# Minibinder design against an archaeal pyrophosphokinase

The target is archaeal 6-hydroxymethyl-7,8-dihydropterin pyrophosphokinase.

Target sequence: MKQGVWLPFYEAISAEFGYLREQDLECAGLLNSFLEPPDLGRLESLILGQTVNVFGAGPSLEKLKSIPDGVNIACDGTSSFLLEKGVVPDIIVTDLDGRVDDLLGADEKGALIVLHAHGDNRDRVARLGPQFNNLYGTTQTEVFGNLLNFGGFTDGDRAVFLAEHFKPSLIRLFGMDFNSLPGRYSFTEPDAGEVKKKKLKWAKKLIQYLIDHSDVKIEFA

Starting binder: MKKRMLKIYKKDGSLFLPFPFLEDGSPDAPEGYLVIESSDEIFERVKNKFKRNPNLVVEEVKE

Predicted structure:
Amino acid sequence: MKQGVWLPFYEAISAEFGYLREQDLECAGLLNSFLEPPDLGRLESLILGQTVNVFGAGPSLEKLKSIPDGVNIACDGTSSFLLEKGVVPDIIVTDLDGRVDDLLGADEKGALIVLHAHGDNRDRVARLGPQFNNLYGTTQTEVFGNLLNFGGFTDGDRAVFLAEHFKPSLIRLFGMDFNSLPGRYSFTEPDAGEVKKKKLKWAKKLIQYLIDHSDVKIEFA
Amino acid sequence: MKKRMLKIYKKDGSLFLPFPFLEDGSPDAPEGYLVIESSDEIFERVKNKFKRNPNLVVEEVKE
């Protein structure tokens, strides 16, 4: 996604959720301070021309009995799902809100870690980010230094934008329960559920934007 | 697994990072310090990643 297209989305999201650009930039500067130049060729070698599976944490994920063939991109807690099925994710998109031991374990096994910096995860970025060996960094705002920005807001939609950037032959979406009407996606915690519903509406908008504007085929599994 | 501390600051001596409280509300370290509980290998990795930044000074805090 071009920066000029992303910035309006970022501004609308930041206004809705009360995110401060200064705090996002501070965390991005922190992440950049320990990043090496990104090996984009390594990401391209995994994705270009391949079938890519992106795993979201929606309730339909639990119905999946086996992990299909293809390049597997996990999002925080779905890395634990894949590991429980005996599969190491090829790529993990995370803001460190998952099980950290599973993320570190996958990194040791060769998973590529795409760590997102925003104002809400500064402490985790500082403490945990430097511990990863196969590390890439993304920012919510302007790209500088060794940072990347493929577009997207939640881990799930950021993973789809990352995949699309490297021109796979197909993106398959698992546990991305965006096909239901807004409000049919229910959560057990009422207050957390309301914020999560708002975030899922944005994730749906961003993925739909990508479907409408990309030549890459994106399908819901 | 050892609990260790790095002091990290800019070359002009100014603070690089303040660290807020942990999620449980306990203070982790003074401003400009990073507390790490890790293996020796991970600790050296963290230290080296910050040391590669030419704008930072990294010091291991000894007890």

All structures and changes in binding described here are computed, not measured.

## Binder side chains facing the target's R127 and Q131

Round 1 tries L22K, which is predicted to leave binding about the same. The binder's loop leucine rests against the target's R127, whereas lysine only grazes the target's D123. That leucine contact appears dispensable at this stage, and the starting design remains the incumbent.

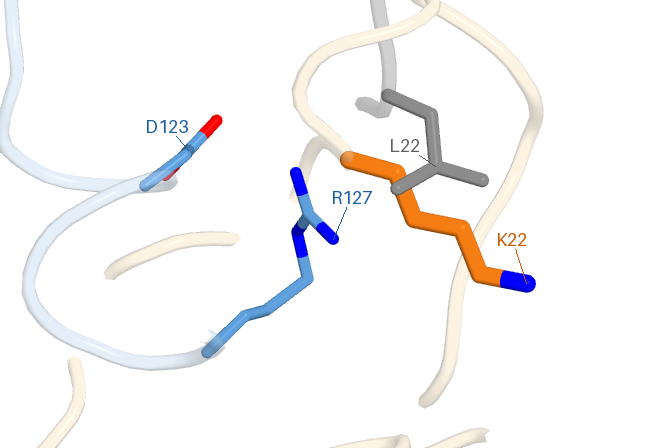
L22K beside the target's D123 and R127, with the old side chain gray, the new one orange and target residues blue. The close-ups each come from a single predicted structure, whose polar contacts are dashed; the text goes by what most predictions agree on, which may be fewer bonds.

Round 2 brings R45I, and the predicted verdict is much worse binding. From the binder's helix, arginine forms a salt bridge with the target's E108, hydrogen-bonds to its Q131 backbone and lies against Q131 and N133. Short, nonpolar isoleucine can supply neither the charge nor the hydrogen bond, which may explain why the variant has no reliable pose.

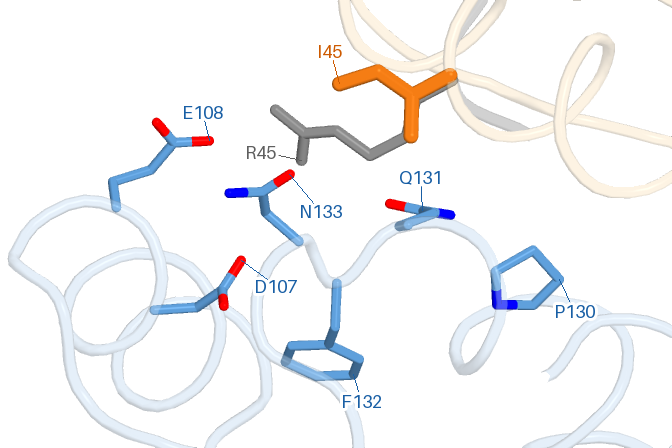
R45I laid onto the earlier pose, near the target's E108, Q131 and N133.

## The binder's helix and strands

With D40E, K47Y, V57I and E59V in place, the round 3 binder is predicted to outperform the incumbent. The first two sit in the helix and the others in the third strand, and none touches the target steadily before or after. Elsewhere, binder K49 gains contact with target F34, while binder L34 leaves target A126. Valine and isoleucine suit strands, so a steadier fold is conceivable, but the contacts do not explain the gain or single out a replacement. All four are carried forward.

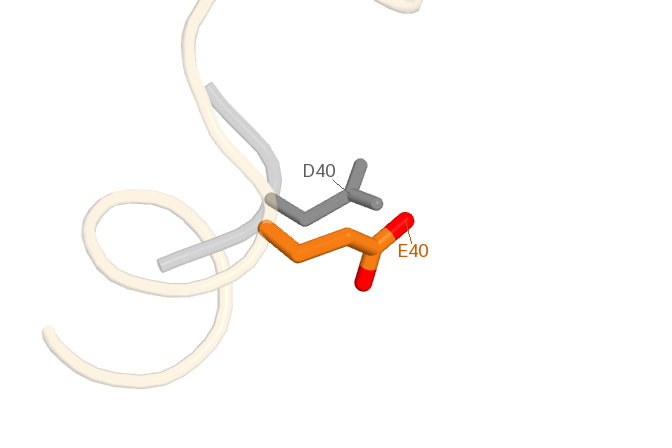
D40E, with no target residue close enough to be drawn.

The L34I variant of round 4 is expected to be less able to bind. Leucine, on the binder's second strand, sits against the target's R127, while isoleucine merely brushes A126 and R127. Binder L22 gains contact with target D123, but binder F21 loses it, and binder E23 gives up its salt bridge to target R127. Branching nearer the backbone may unsettle the neighboring loop, so leucine stays.

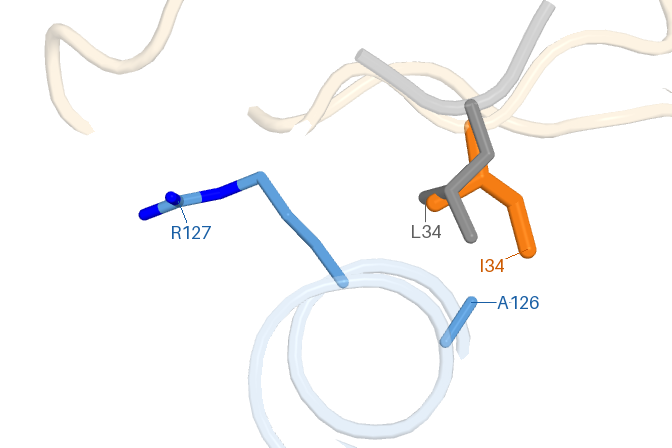
L34I beside the target's A126 and R127.

## Across the loop and helix contacts

Round 5 sets F16A, F21Q, E23L and D24T against the incumbent, and the variant is predicted to bind far more weakly. In the incumbent's loop, F16 covers the target's L30 and S33, F21 meets its D123 and A126, E23 pairs with its R127, and D24 has no lasting contact. No dependable pose emerges. Losing aromatic surface along with a complementary charge is a plausible cause, though the blame cannot be divided.

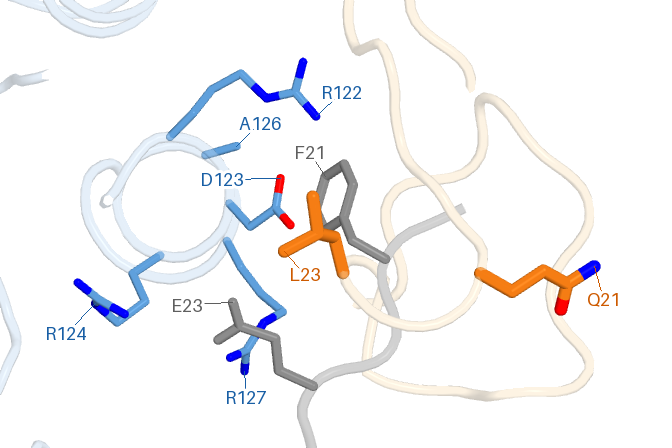
E23L and F21Q laid onto the earlier pose, near the target's D123, A126 and R127.

For predicted binding, round 6's L17M, V46H, F50V and L56A are very harmful. The binder's helix ordinarily presses V46 against the target's P130 and Q131, and F50 against its F34 and P130. Binder L17, in the loop, lightly touches target L30 and A126, and binder L56, in the third strand, grazes target S33. The variant cannot be placed with confidence, perhaps because polar histidine and a smaller valine fit poorly on the largely nonpolar patch around P130.

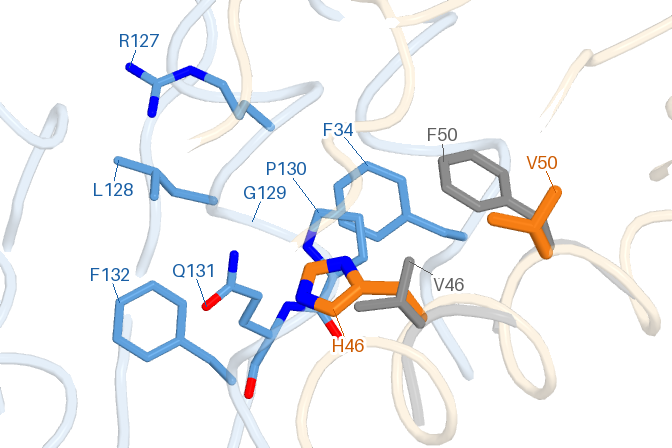
F50V and V46H laid onto the earlier pose, near the target's F34, P130 and Q131.

Round 7 combines L17W, L34I, V46L and L56M, which are predicted to weaken binding sharply. No trustworthy pose remains, although all four positions stay hydrophobic. Larger side chains at binder positions 17 and 46 may crowd the target near L30 and P130, suggesting that shape matters too. L34I is already unfavorable alone, and the others' shares are unknown.

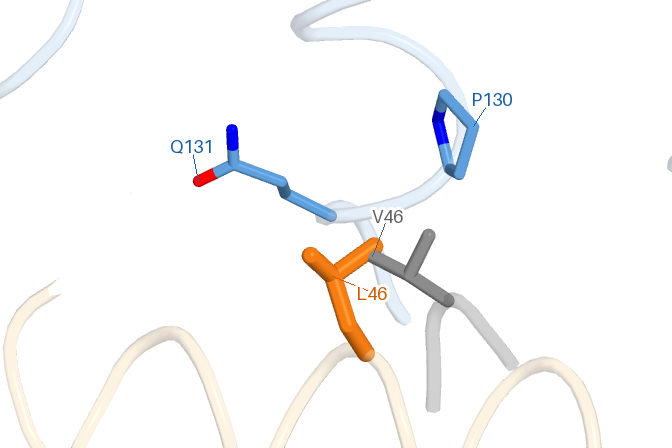
V46L beside the target's P130 and Q131.

In round 8, the computed verdict on L17D, F21Y, R45F and L56Y is much poorer binding. The variant finds no convincing placement. Like isoleucine earlier, phenylalanine cannot reproduce the hydrogen bond from binder R45 to the target's Q131 backbone. Aspartate also brings charge to a position near the target's nonpolar L30 and A126, so several causes are possible.

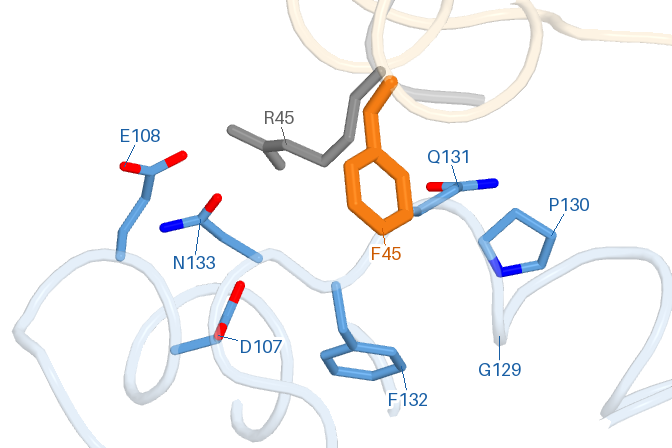
R45F laid onto the earlier pose, near the target's E108, Q131 and N133.

Carrying F21A, I42A, N53R and L56F, the round 9 binder is predicted to fall far short of the incumbent. The alanines remove the bulk that binder F21 sets against target D123 and A126, and that helix residue I42 sets against target Q131. Binder N53, in a loop, hydrogen-bonds to the target's S33 backbone, a spacing that arginine may overshoot. With the pose uncertain, these remain guesses.

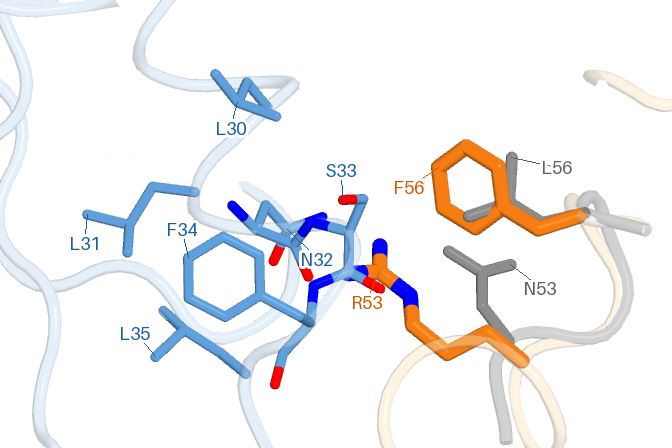
N53R and L56F laid onto the earlier pose, near the target's S33 and F34.

## The loop along the target's R122 to R127

The P20V variant of round 10 is expected to be far better able to bind. Proline in this binder loop has no steady contact, whereas valine nestles against the target's D123, A126 and R127. Binder P18 now meets target R122, and the backbones of binder F19 and F21 hydrogen-bond to target R122 and D123, respectively, although binder L34 leaves target R127. Removing proline's ring probably frees the loop to settle along the target's helix, while valine supplies a compact nonpolar contact. This variant becomes the incumbent.

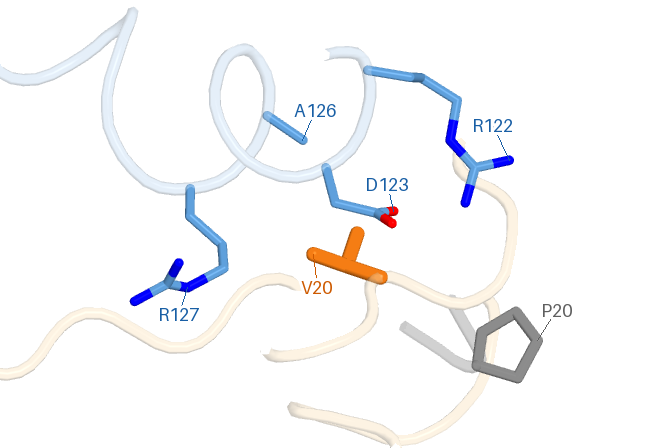
P20V, with the old binder laid onto the new pose, beside the target's R122, D123, A126 and R127.

Round 11 compares E23F with the new incumbent, and the variant binds far more weakly in the model. The binder's glutamate now pairs with the target's R124, and phenylalanine finds no steady partner. Binder F19 and L34 gain contact with target R122 and R127, respectively, but binder P18 and L22 lose those same partners, and the bond from binder F21 to target D123 disappears. The salt bridge seems to help hold the whole loop in position.

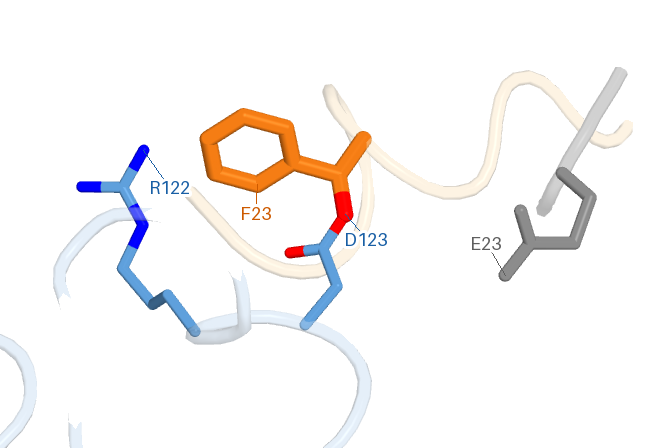
E23F, with the old binder laid onto the new pose, near the target's R122 and D123.

## The helix near the target's E108, and the flanking loops

For predicted binding, E41Q in round 12 is harmful. The binder's helix glutamate lies near the target's like-charged E108, and neutral glutamine only skims that residue. Relieving repulsion would ordinarily help, so the local chemistry does not explain the result. Binder L22 also loses contact with target R127, and the incumbent stands.

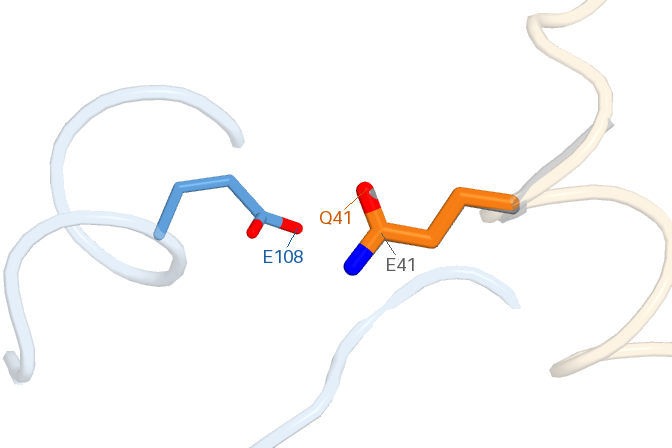
E41Q beside the target's E108.

Round 13 introduces P18F, R45Y, K49R and L56A, predicted together to weaken binding greatly. No credible pose results. The set alters binder P18, which meets target R122, and again removes the arginine that pairs with target E108. It also replaces binder K49, which lies across target F34 and P130 and hydrogen-bonds to the F132 backbone. Losing R45 could suffice, so K49R itself cannot be judged.

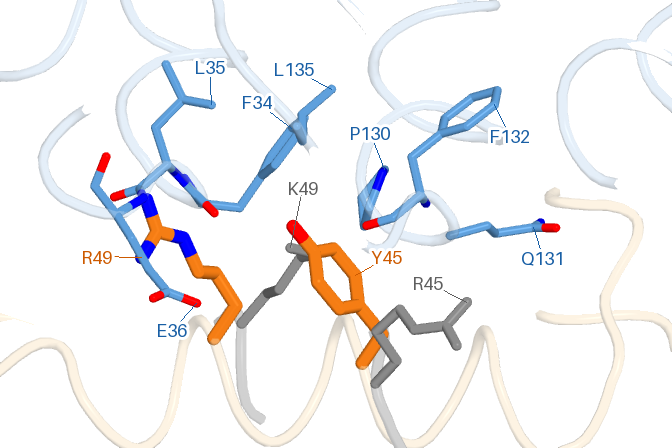
R45Y and K49R laid onto the earlier pose, near the target's F34, P130, Q131 and F132.

The predicted verdict on round 14's E23F, G25D, G32D and V59E is far worse binding, with no well-defined pose. E23F again removes the partner of the target's R124 and is costly even alone. The binder's loop glycines and strand V59 have no steady target contact, so any further harm might come through the fold, since glycine permits turns that other residues resist.

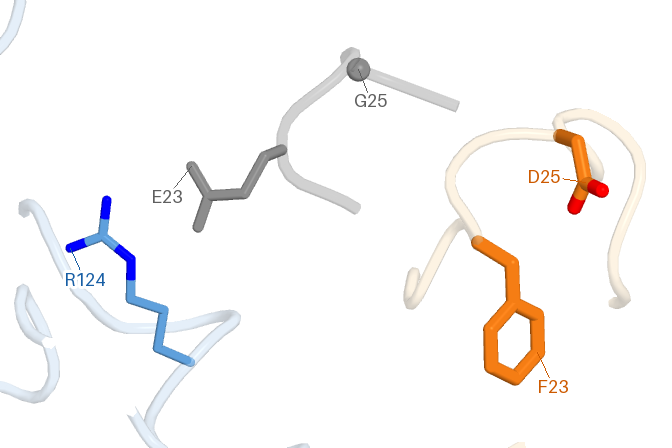
E23F and G25D laid onto the earlier pose, near the target's R124.

With L22W in place, the round 15 binder is predicted to trail the incumbent by a wide margin. Leucine rests on the target's R127, which tryptophan scarcely reaches, and binder P18 and F21 lose their packing against target R122 and D123. Since lysine is tolerated here in the starting design, the likelier trouble is a bulky, rigid ring displacing the loop.

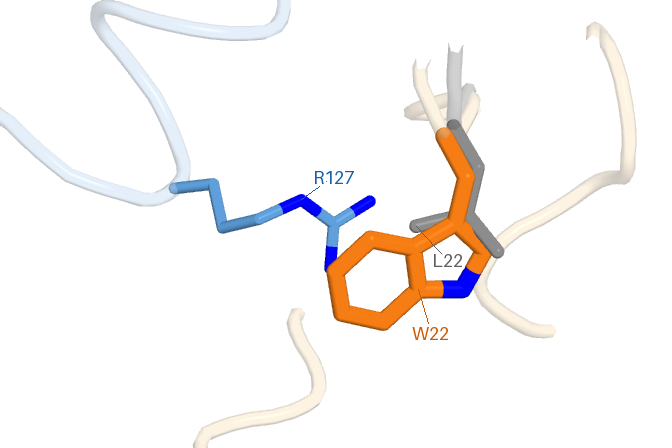
L22W beside the target's R127.

The F19V variant of round 16 is expected to be much less able to bind. Binder F19 engages the target's R122 through a backbone hydrogen bond, which valine could in principle retain, yet no reliable pose is found. The contacts leave this unexplained, though the ring may support the loop's shape.

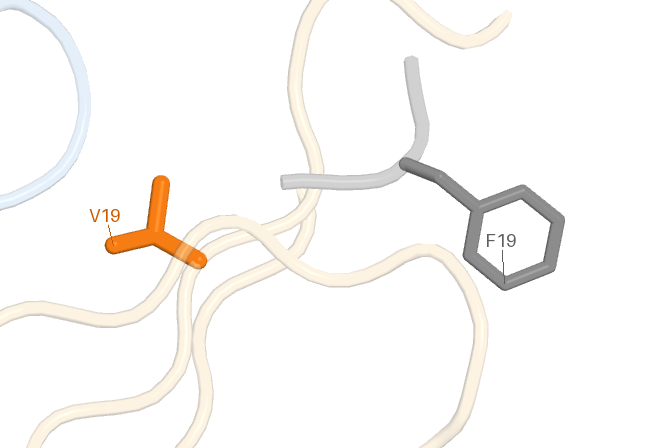
F19V laid onto the earlier pose, with no target residue close enough to be drawn.

## What the target asks of a binder

The best design comes from round 10 and carries P20V, D40E, K47Y, V57I and E59V. It has a confidently modelled interface and is predicted to bind far better than the start.

Final binder: MKKRMLKIYKKDGSLFLPFVFLEDGSPDAPEGYLVIESSEEIFERVYNKFKRNPNLIVVEVKE

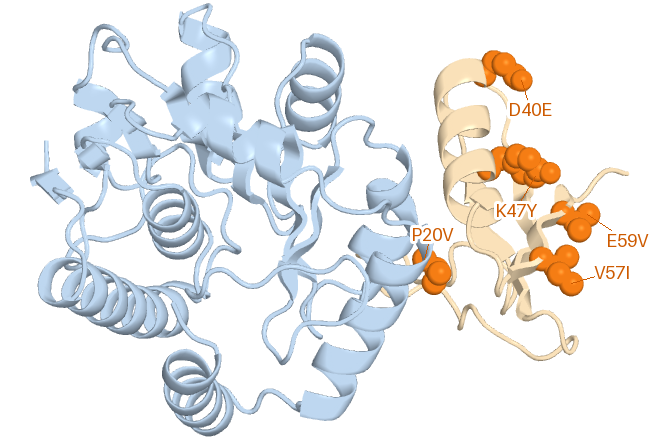
The whole final complex, with the target pale blue, the binder pale orange and side chains that differ from the start as orange spheres.

Along the target's R122 to R127, the predictions favor a binder loop close enough to hydrogen-bond through its backbone, with compact valine at position 20, phenylalanine at 19 and glutamate at 23 facing target R124. Binder D28 also pairs with target R127, though it is untested. On the binder's helix, they favor the long, positive R45, which reaches target E108 and the Q131 backbone.

The modelled interface also rests on the binder's nonpolar I42, V46 and F50 around target F34, P130 and Q131, and on binder F16 against target L30 and S33. Binder K49 and N53 bond to the target's backbone, and binder R52 pairs with target E36. Evidence for these is weaker, as they change only in groups or not at all.

In the binder, the predictions argue against proline at 20, tryptophan at 22, isoleucine at 34, valine at 19, and hydrophobic replacements for E23 or R45. They also favor keeping E41 over glutamine, despite the like charge nearby on the target.